# Minibinder edits against Rickettsiales FliW

The binder covered a largely nonpolar stretch of β-strands on the flagellar assembly factor FliW from Rickettsiales, bordered by loops, a short helical segment and several lysines. The 67-residue minibinder met this surface mainly through its first helix and the following loop.

Target sequence: MFPKGLIGFSDSKNFCFSRSTKNNYKHFKLLQSLDNEQLCFLTLPILLKNKFIKDEDLNNAIKNLELSKSNIAIVLLCSTKEIDGKLKLVVNSRAPVFIDIVTQSAFQYVLHNSNYSLTHLL

Starting binder: SDFNFDADELYDMIIDMALDMLQQGRPVSTFIKSKKVLKALLAFFKYAKKNKLPVTVKNFKEFVKQQ

The predicted pose of the binder on its target:
């Protein structure tokens, strides 16, 4: 459950994760709105040590959200972008989603470092 | 490490994921940001369902070529 919703979709608070139906895409999870059937996001789970966001910046976000590192899951929202006529896969590294797996509460947090991209190329 | 796809493999993966989402009855507009590609996907999905054609990347590509 997202008590504050997602940026741009503040009315959608109840979501569930479902797994991909294909093993080839096991790195990705679907985040489906239970409040709006027409709202579904592809997400990329990440670890604290990852190639997109410095662990320092993730740790600061976890602290500011008053969440526990031992009970956290982090996902990036995925989409596509057309660059030079080619479809590219991108992730929002500027506003990751933090999930407390014990309470099943989730929060999208805009990182303070403005150098992170909303459309980071994979 | 995890994302070393060539351009053709990436296109096929993106289309395949979008078609899989459509087959599950899920919207794809938050994932597919290209209006042209989104239109083609939705048109193909409707066509394939009507004609009982397998919803595959191969058939999508053939559908687009014939437009």
């Amino acid at each position: 459950m997202f008590p504050k919703g997602l940026i741009g979709f503040s009315d959608s608070k109840n979501f569930c994760f479902s797994r991909s139906t294909k093993n080839n895409y096991k790195h990705f999870k679907l985040l489906q709105s239970l409040d709006n059937e027409q709202l579904c996001f592809l997400t990329l789970p990440i670890l604290l040590k990852n190639k997109f966001i410095k662990d320092e910046d993730l740790n600061n976000a976890i602290k500011n959200l008053e969440l526990s590192k031992s009970n956290i899951a982090i996902v990036l929202l995925c989409s596509t972008k057309e660059i030079d006529g080619k479809l590219k896969l991108v992730v929002n590294s500027r506003a990751p989603v933090f999930i407390d797996i014990v309470t099943q509460s989730a929060f999208q947090y805009v990182l303070h470092n403005s150098n992170y991209s909303l459309t980071h190329l994979l | 490490s995890d994302f070393n796809f060539d351009a053709d493999e990436l296109y096929d993966m993106i289309i395949d994921m979008a078609l899989d989402m459509l087959q599950q009855g899920r919207p794809v507009s938050t994932f597919i940001k290209s209006k042209k590609v989104l239109k083609a996907l939705l048109a193909f999905f409707k066509y394939a369902k009507k004609n009982k054609l397998p919803v595959t990347v191969k058939n999508f590509k053939e559908f687009v070529k014939q437009q």

All structures and outcomes here were computational predictions, and no change in binding was measured. Each design was compared with its parent, the best binder up to that point. Edits always refer to the binder, and target residues are marked as FliW's.

## 1. Position 17

Changing methionine 17 to glycine was disfavored by the calculation. In the parent, this first-helix methionine lay against FliW Tyr25 and Leu42; the variant could not be placed reliably. Glycine removes the side chain and tends to loosen helices, and either effect may have mattered.

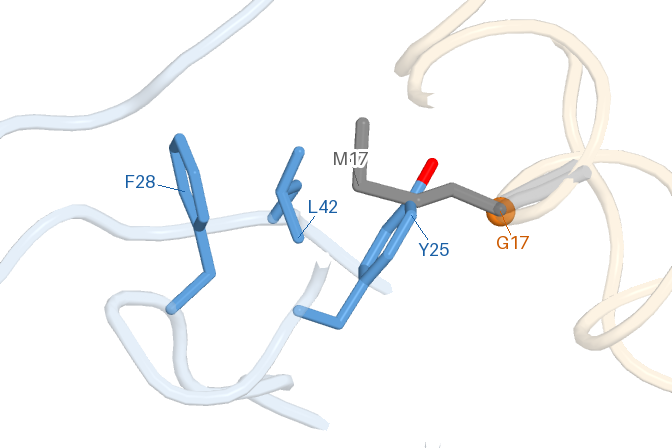
Methionine 17 to glycine near FliW Tyr25, Phe28 and Leu42, with the old side chain gray, the new residue orange and target residues blue. Dashes in these pictures mark polar contacts in a single prediction; the text goes by what most predictions agree on, which may be fewer bonds.

## 2. Position 14

The calculation disfavored isoleucine 14 to arginine. The isoleucine had reached from the first helix to FliW Thr80, Leu87, Lys88 and Leu89, and arginine gave no dependable model of the complex. A long cation probably suited neither the leucines nor the nearby lysine.

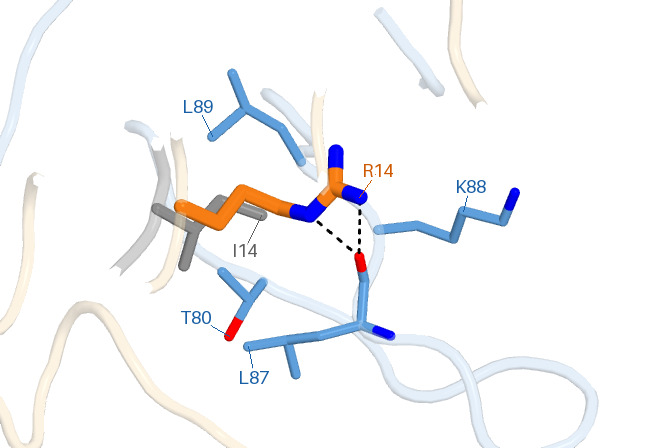
Isoleucine 14 to arginine beside FliW Thr80, Leu87, Lys88 and Leu89.

## 3. Positions 1 and 16

Serine 1 to tryptophan with aspartate 16 to tryptophan was disfavored, and the binder's placement became uncertain. The terminal serine had only grazed FliW Lys51, whereas the aspartate had formed a salt bridge with FliW Lys22 and a hydrogen bond to Tyr25. Tryptophan could not keep that bridge, but neither edit was tested alone.

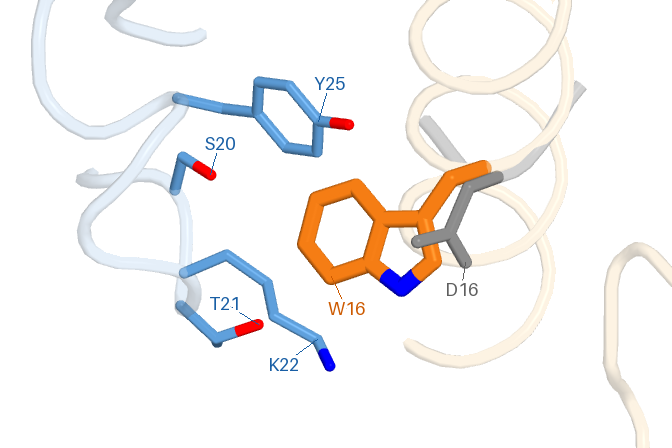
Aspartate 16 to tryptophan near FliW Thr21, Lys22 and Tyr25.

## 4. Positions 30 and 31

Two loop edits, threonine 30 to histidine and phenylalanine 31 to glutamine, were together disfavored. The threonine had hydrogen-bonded to the backbone of FliW Cys40 and touched Phe41. The phenylalanine had rested among FliW Leu42, Ser79, Thr80 and Leu89, its backbone bonded to Thr80. No reliable complex emerged, perhaps because histidine was too bulky or glutamine too polar.

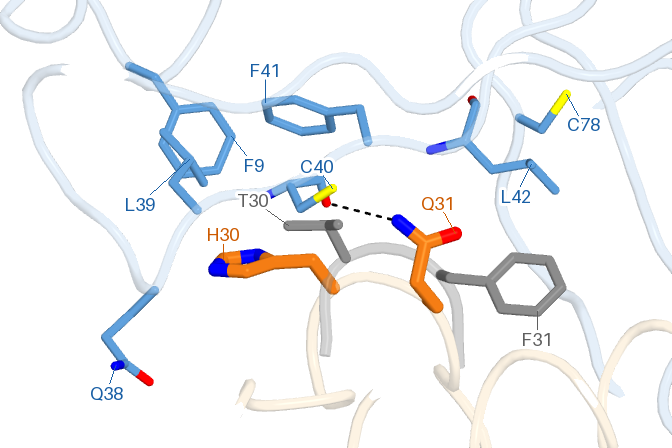
Threonine 30 to histidine and phenylalanine 31 to glutamine near FliW Cys40, Phe41 and Leu42.

## 5. Position 30

Threonine 30 to serine, on its own, was disfavored and left the binding mode unresolved. Serine retains a hydroxyl that could bond to FliW Cys40. This suggested that threonine's methyl also mattered, either by touching FliW Phe41 or by steadying the loop.

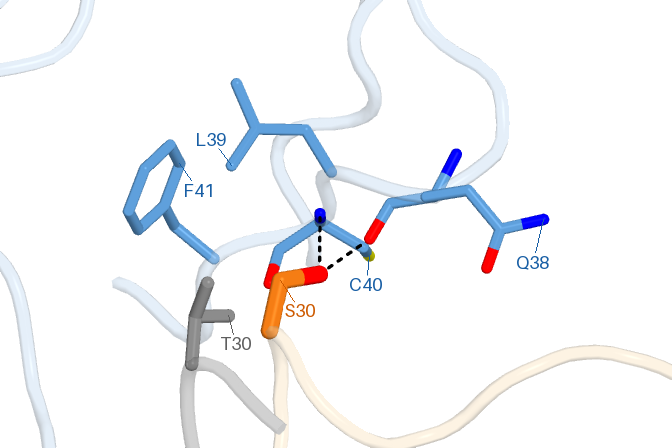
Threonine 30 to serine beside FliW Leu39, Cys40 and Phe41.

## 6. Positions 16 and 26

The calculation disfavored aspartate 16 to glutamate combined with arginine 26 to leucine, and found no convincing placement. The loop arginine had hydrogen-bonded to FliW Ser18 and Gln32 while lying over Leu30 and Cys40. Glutamate preserved the charge facing FliW Lys22, but leucine's side chain cannot hydrogen-bond, making it the likelier cause.

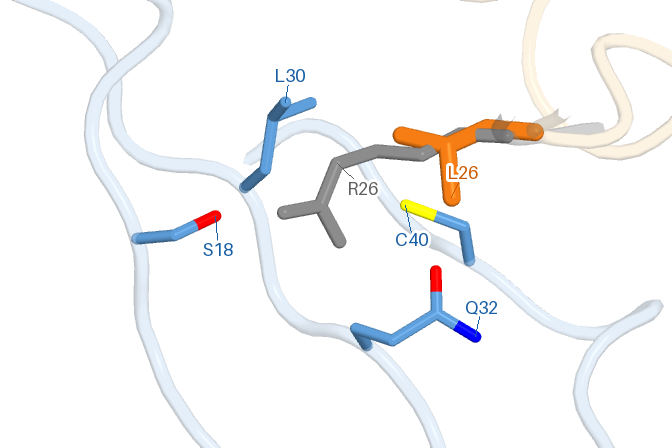
Arginine 26 to leucine near FliW Ser18, Leu30, Gln32 and Cys40.

## 7. Position 10

Leucine 10 to glutamate was strongly favored by the calculation. The first-helix leucine had simply leaned against FliW Lys88. Glutamate kept that contact and added a salt bridge to the lysine and a hydrogen bond to the backbone of FliW Leu89. These apparently outweighed a lost hydrogen bond between binder Ser34 and FliW Glu82. This design became the parent.

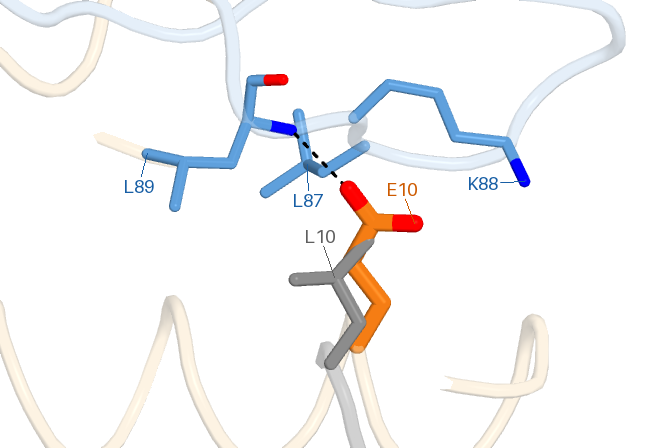
Leucine 10 to glutamate beside FliW Leu87, Lys88 and Leu89.

## 8. Positions 26 and 31

Arginine 26 to lysine with phenylalanine 31 to asparagine was strongly disfavored. Lysine still reached FliW Ser18 and Cys40 but lost Gln32 and Leu30. Asparagine kept the backbone link to FliW Thr80 and bonded to the backbone of Cys40 and Leu42, yet no longer lay against Ser79, Thr80 or Leu89. The new bonds seemingly could not offset the combined losses.

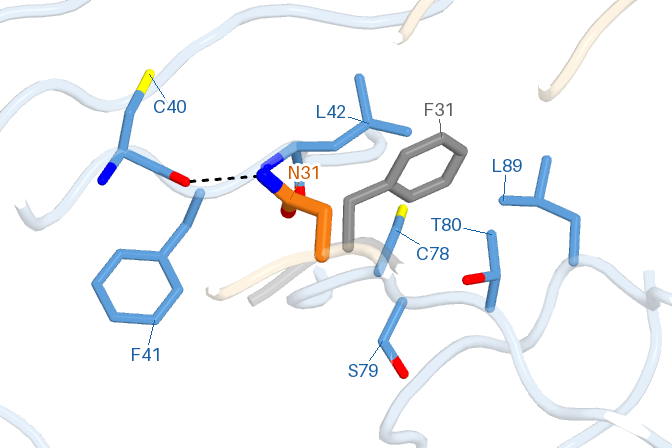
Phenylalanine 31 to asparagine among FliW Cys40, Leu42, Thr80 and Leu89.

## 9. Positions 1 and 33

Serine 1 to lysine and lysine 33 to glycine were disfavored as a pair. The terminus, previously without a lasting contact, now brushed the like-charged FliW Lys51. Glycine kept the backbone hydrogen bond to FliW Thr80 but lost the contact with Ser79, and may have made the loop more flexible.

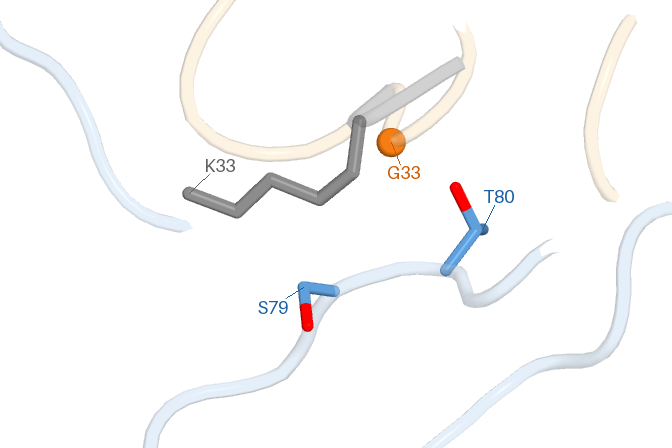
Lysine 33 to glycine beside FliW Ser79 and Thr80.

## 10. Positions 16 and 31

Aspartate 16 to glutamate with phenylalanine 31 to tyrosine made little difference to the calculation. Glutamate maintained the salt bridge to FliW Lys22 and the hydrogen bond to Tyr25, while tyrosine reproduced the phenylalanine's contacts. The parent was retained. Glutamate's apparent tolerance here pointed further toward the leucine in design 6.

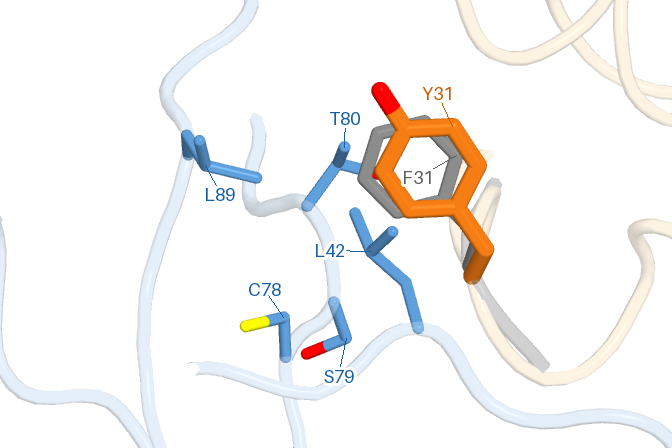
Phenylalanine 31 to tyrosine among FliW Leu42, Ser79, Thr80 and Leu89.

## 11. Positions 21 and 27

The calculation favored methionine 21 to phenylalanine together with proline 27 to phenylalanine. In the first helix, binder Phe21 extended the old contact with FliW Leu30 to Cys40. In the loop, binder Phe27 stayed against FliW Gln38 and Leu39, left Cys40, and made a main-chain hydrogen bond with Gln38, plausibly using the amide hydrogen that proline lacks. Either edit could have helped, and both passed into the new parent.

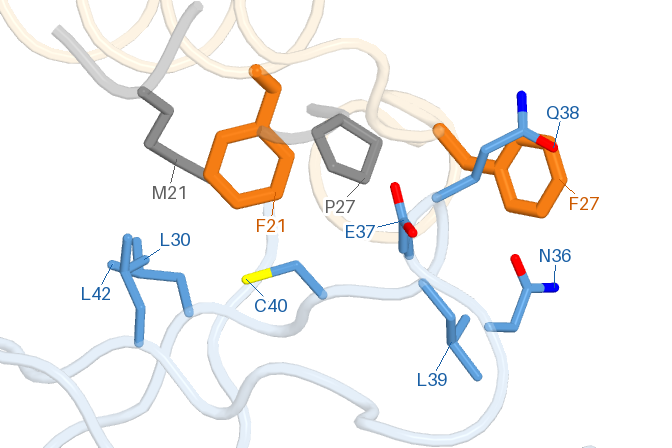
Methionine 21 and proline 27, each to phenylalanine, near FliW Leu30, Gln38, Leu39 and Cys40.

## 12. Positions 16 and 21

Aspartate 16 to valine, with a return of phenylalanine 21 to methionine, was disfavored. Valine gave up FliW Lys22 and Tyr25 without finding another partner. Methionine lost FliW Leu30 and only skimmed Cys40. Both edits thinned the interface, so the cost could not be assigned to either.

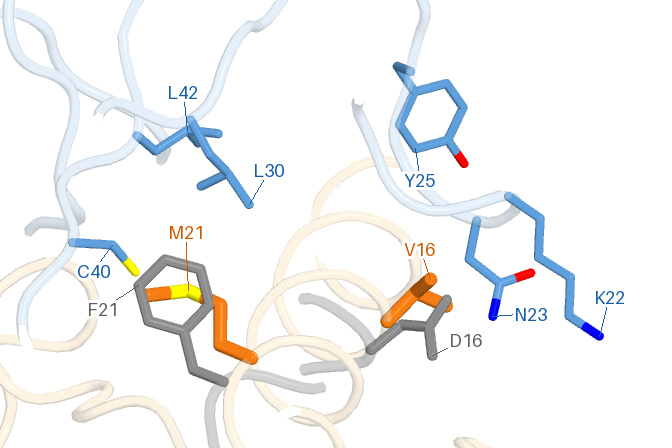
Aspartate 16 to valine and phenylalanine 21 to methionine near FliW Lys22, Tyr25, Leu30 and Cys40.

## 13. Positions 15 and 33

Isoleucine 15 to phenylalanine plus lysine 33 to glutamine was disfavored by the calculation. The ring turned a marginal first-helix contact with FliW Leu87 into a firm one. Glutamine, however, lost the backbone bond to FliW Thr80 and drew back from Ser79. As in design 9, a looser hold by the loop may have been responsible.

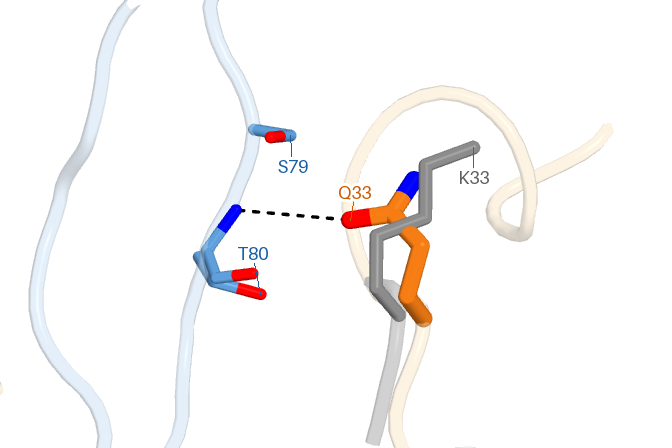
Lysine 33 to glutamine beside FliW Ser79 and Thr80.

## 14. Positions 3 and 31

The calculation strongly disfavored phenylalanine 3 to leucine with phenylalanine 31 to lysine, yielding no trustworthy arrangement. Binder Phe3, in the N-terminal loop, had contacted FliW His27, Leu44 and Leu122. A charge at position 31 probably fitted poorly between FliW Leu42 and Leu89, though shrinking residue 3 could also have contributed.

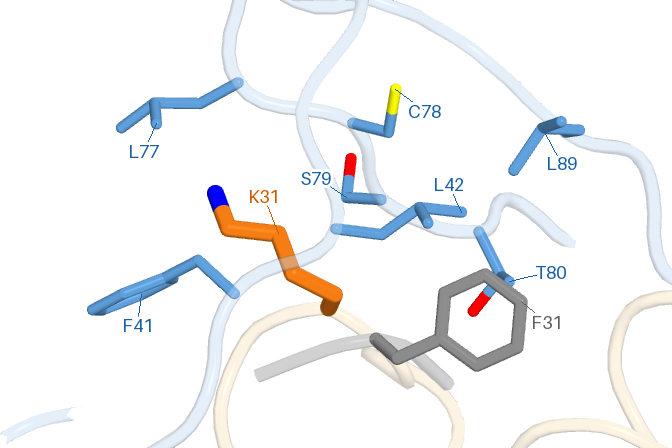
Phenylalanine 31 to lysine among FliW Leu42, Ser79, Thr80 and Leu89.

## 15. Positions 13 and 26

Methionine 13 to isoleucine with arginine 26 to phenylalanine was strongly disfavored. The shorter, branched isoleucine no longer reached from the first helix to FliW Tyr25 and Leu89. The new ring lay against FliW Ser18, Leu30, Gln32 and Cys40 but could not hydrogen-bond to Gln32, and neighboring binder Phe27 lost its main-chain bond to FliW Gln38. Ring contacts apparently did not compensate.

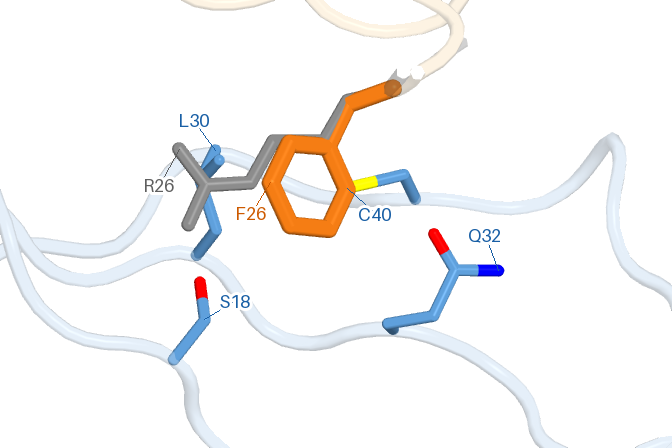
Arginine 26 to phenylalanine near FliW Ser18, Leu30, Gln32 and Cys40, with the old binder laid onto the new pose.

## 16. Positions 10 and 21

Paired with phenylalanine 21 to tyrosine, glutamate 10 to aspartate was strongly disfavored. Aspartate lost the salt bridge to FliW Lys88 and the bond to Leu89. Tyrosine kept the ring's contacts and added a hydrogen bond to the backbone of FliW Leu42. Given design 7, the acid's shortened reach was the likelier cause, although burying a hydroxyl can also be costly.

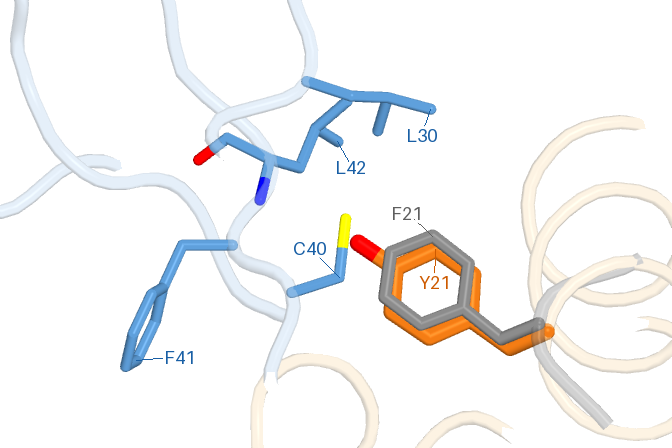
Phenylalanine 21 to tyrosine near FliW Leu30, Cys40 and Leu42.

## 17. Positions 16 and 31

Aspartate 16 to phenylalanine with phenylalanine 31 to leucine was favored by the calculation. Binder Phe16 lay against FliW Lys22 and Asn24, while binder Asp20, a helical turn away, took over the salt bridge to FliW Lys22 and the hydrogen bond to Tyr25. Leucine covered less than the old ring but kept FliW Leu42 and the backbone link to Thr80; binder Lys33 lost its own bond to FliW Thr80. The handover between acids may explain why losing binder Asp16 was tolerated, though neither edit was isolated. Both entered the new parent.

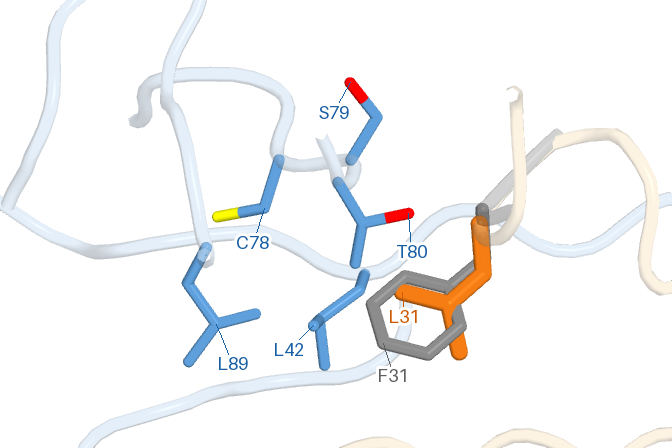
Phenylalanine 31 to leucine among FliW Leu42, Ser79, Thr80 and Leu89.

## 18. Position 37

Valine 37 to aspartate was strongly disfavored. The valine, in the second helix, had touched FliW Leu87, and the variant had no well-defined bound position. Forcing a carboxylate against that leucine probably carried a desolvation cost.

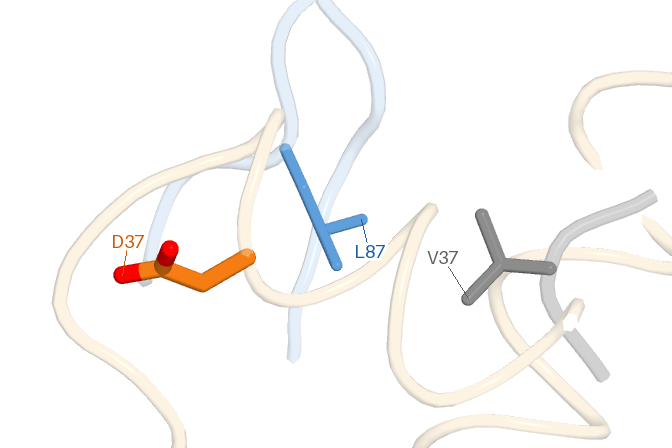
Valine 37 to aspartate beside FliW Leu87, with the variant laid onto the earlier design's pose.

## The resulting binder

Design 17 was the best overall. It carried Glu10, Phe16, Phe21, Phe27 and Leu31, had a confidently predicted interface, and was strongly favored by the calculation over the starting binder.

Final binder: SDFNFDADEEYDMIIFMALDFLQQGRFVSTLIKSKKVLKALLAFFKYAKKNKLPVTVKNFKEFVKQQ

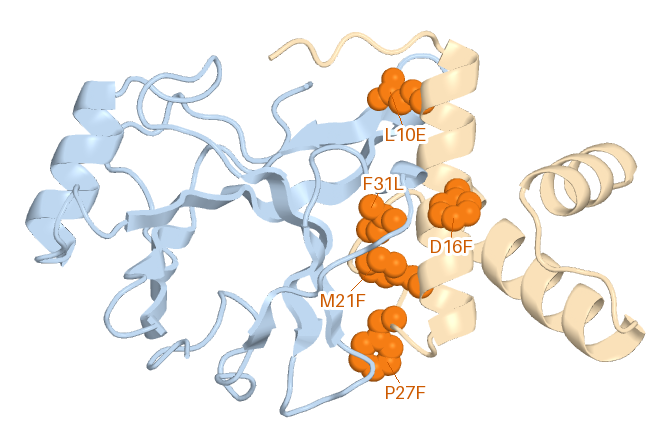
The final complex, with FliW pale blue, the binder pale orange and side chains that differ from the start as orange spheres.

## What the predictions favor on FliW

The clearest evidence came from single edits. The predictions favored glutamate at binder position 10, reaching FliW Lys88 and the Leu89 backbone. They also favored keeping the binder's nonpolar Ile14 and Val37 against FliW Leu87, Met17 against FliW Tyr25 and Leu42, and Thr30 against FliW Cys40 and Phe41.

Paired edits more tentatively supported phenylalanine at binder positions 21 and 27, arginine at 26 for FliW Gln32, lysine at 33, and leucine or an aromatic ring at 31. Phenylalanine was accommodated at 16 in a design where binder Asp20 engaged FliW Lys22.

The changes to avoid were charges at binder positions 14 and 37, glycine at 17 and serine at 30, and probably also a shorter acid at 10, replacement of Arg26, and glutamine, asparagine or lysine at 31.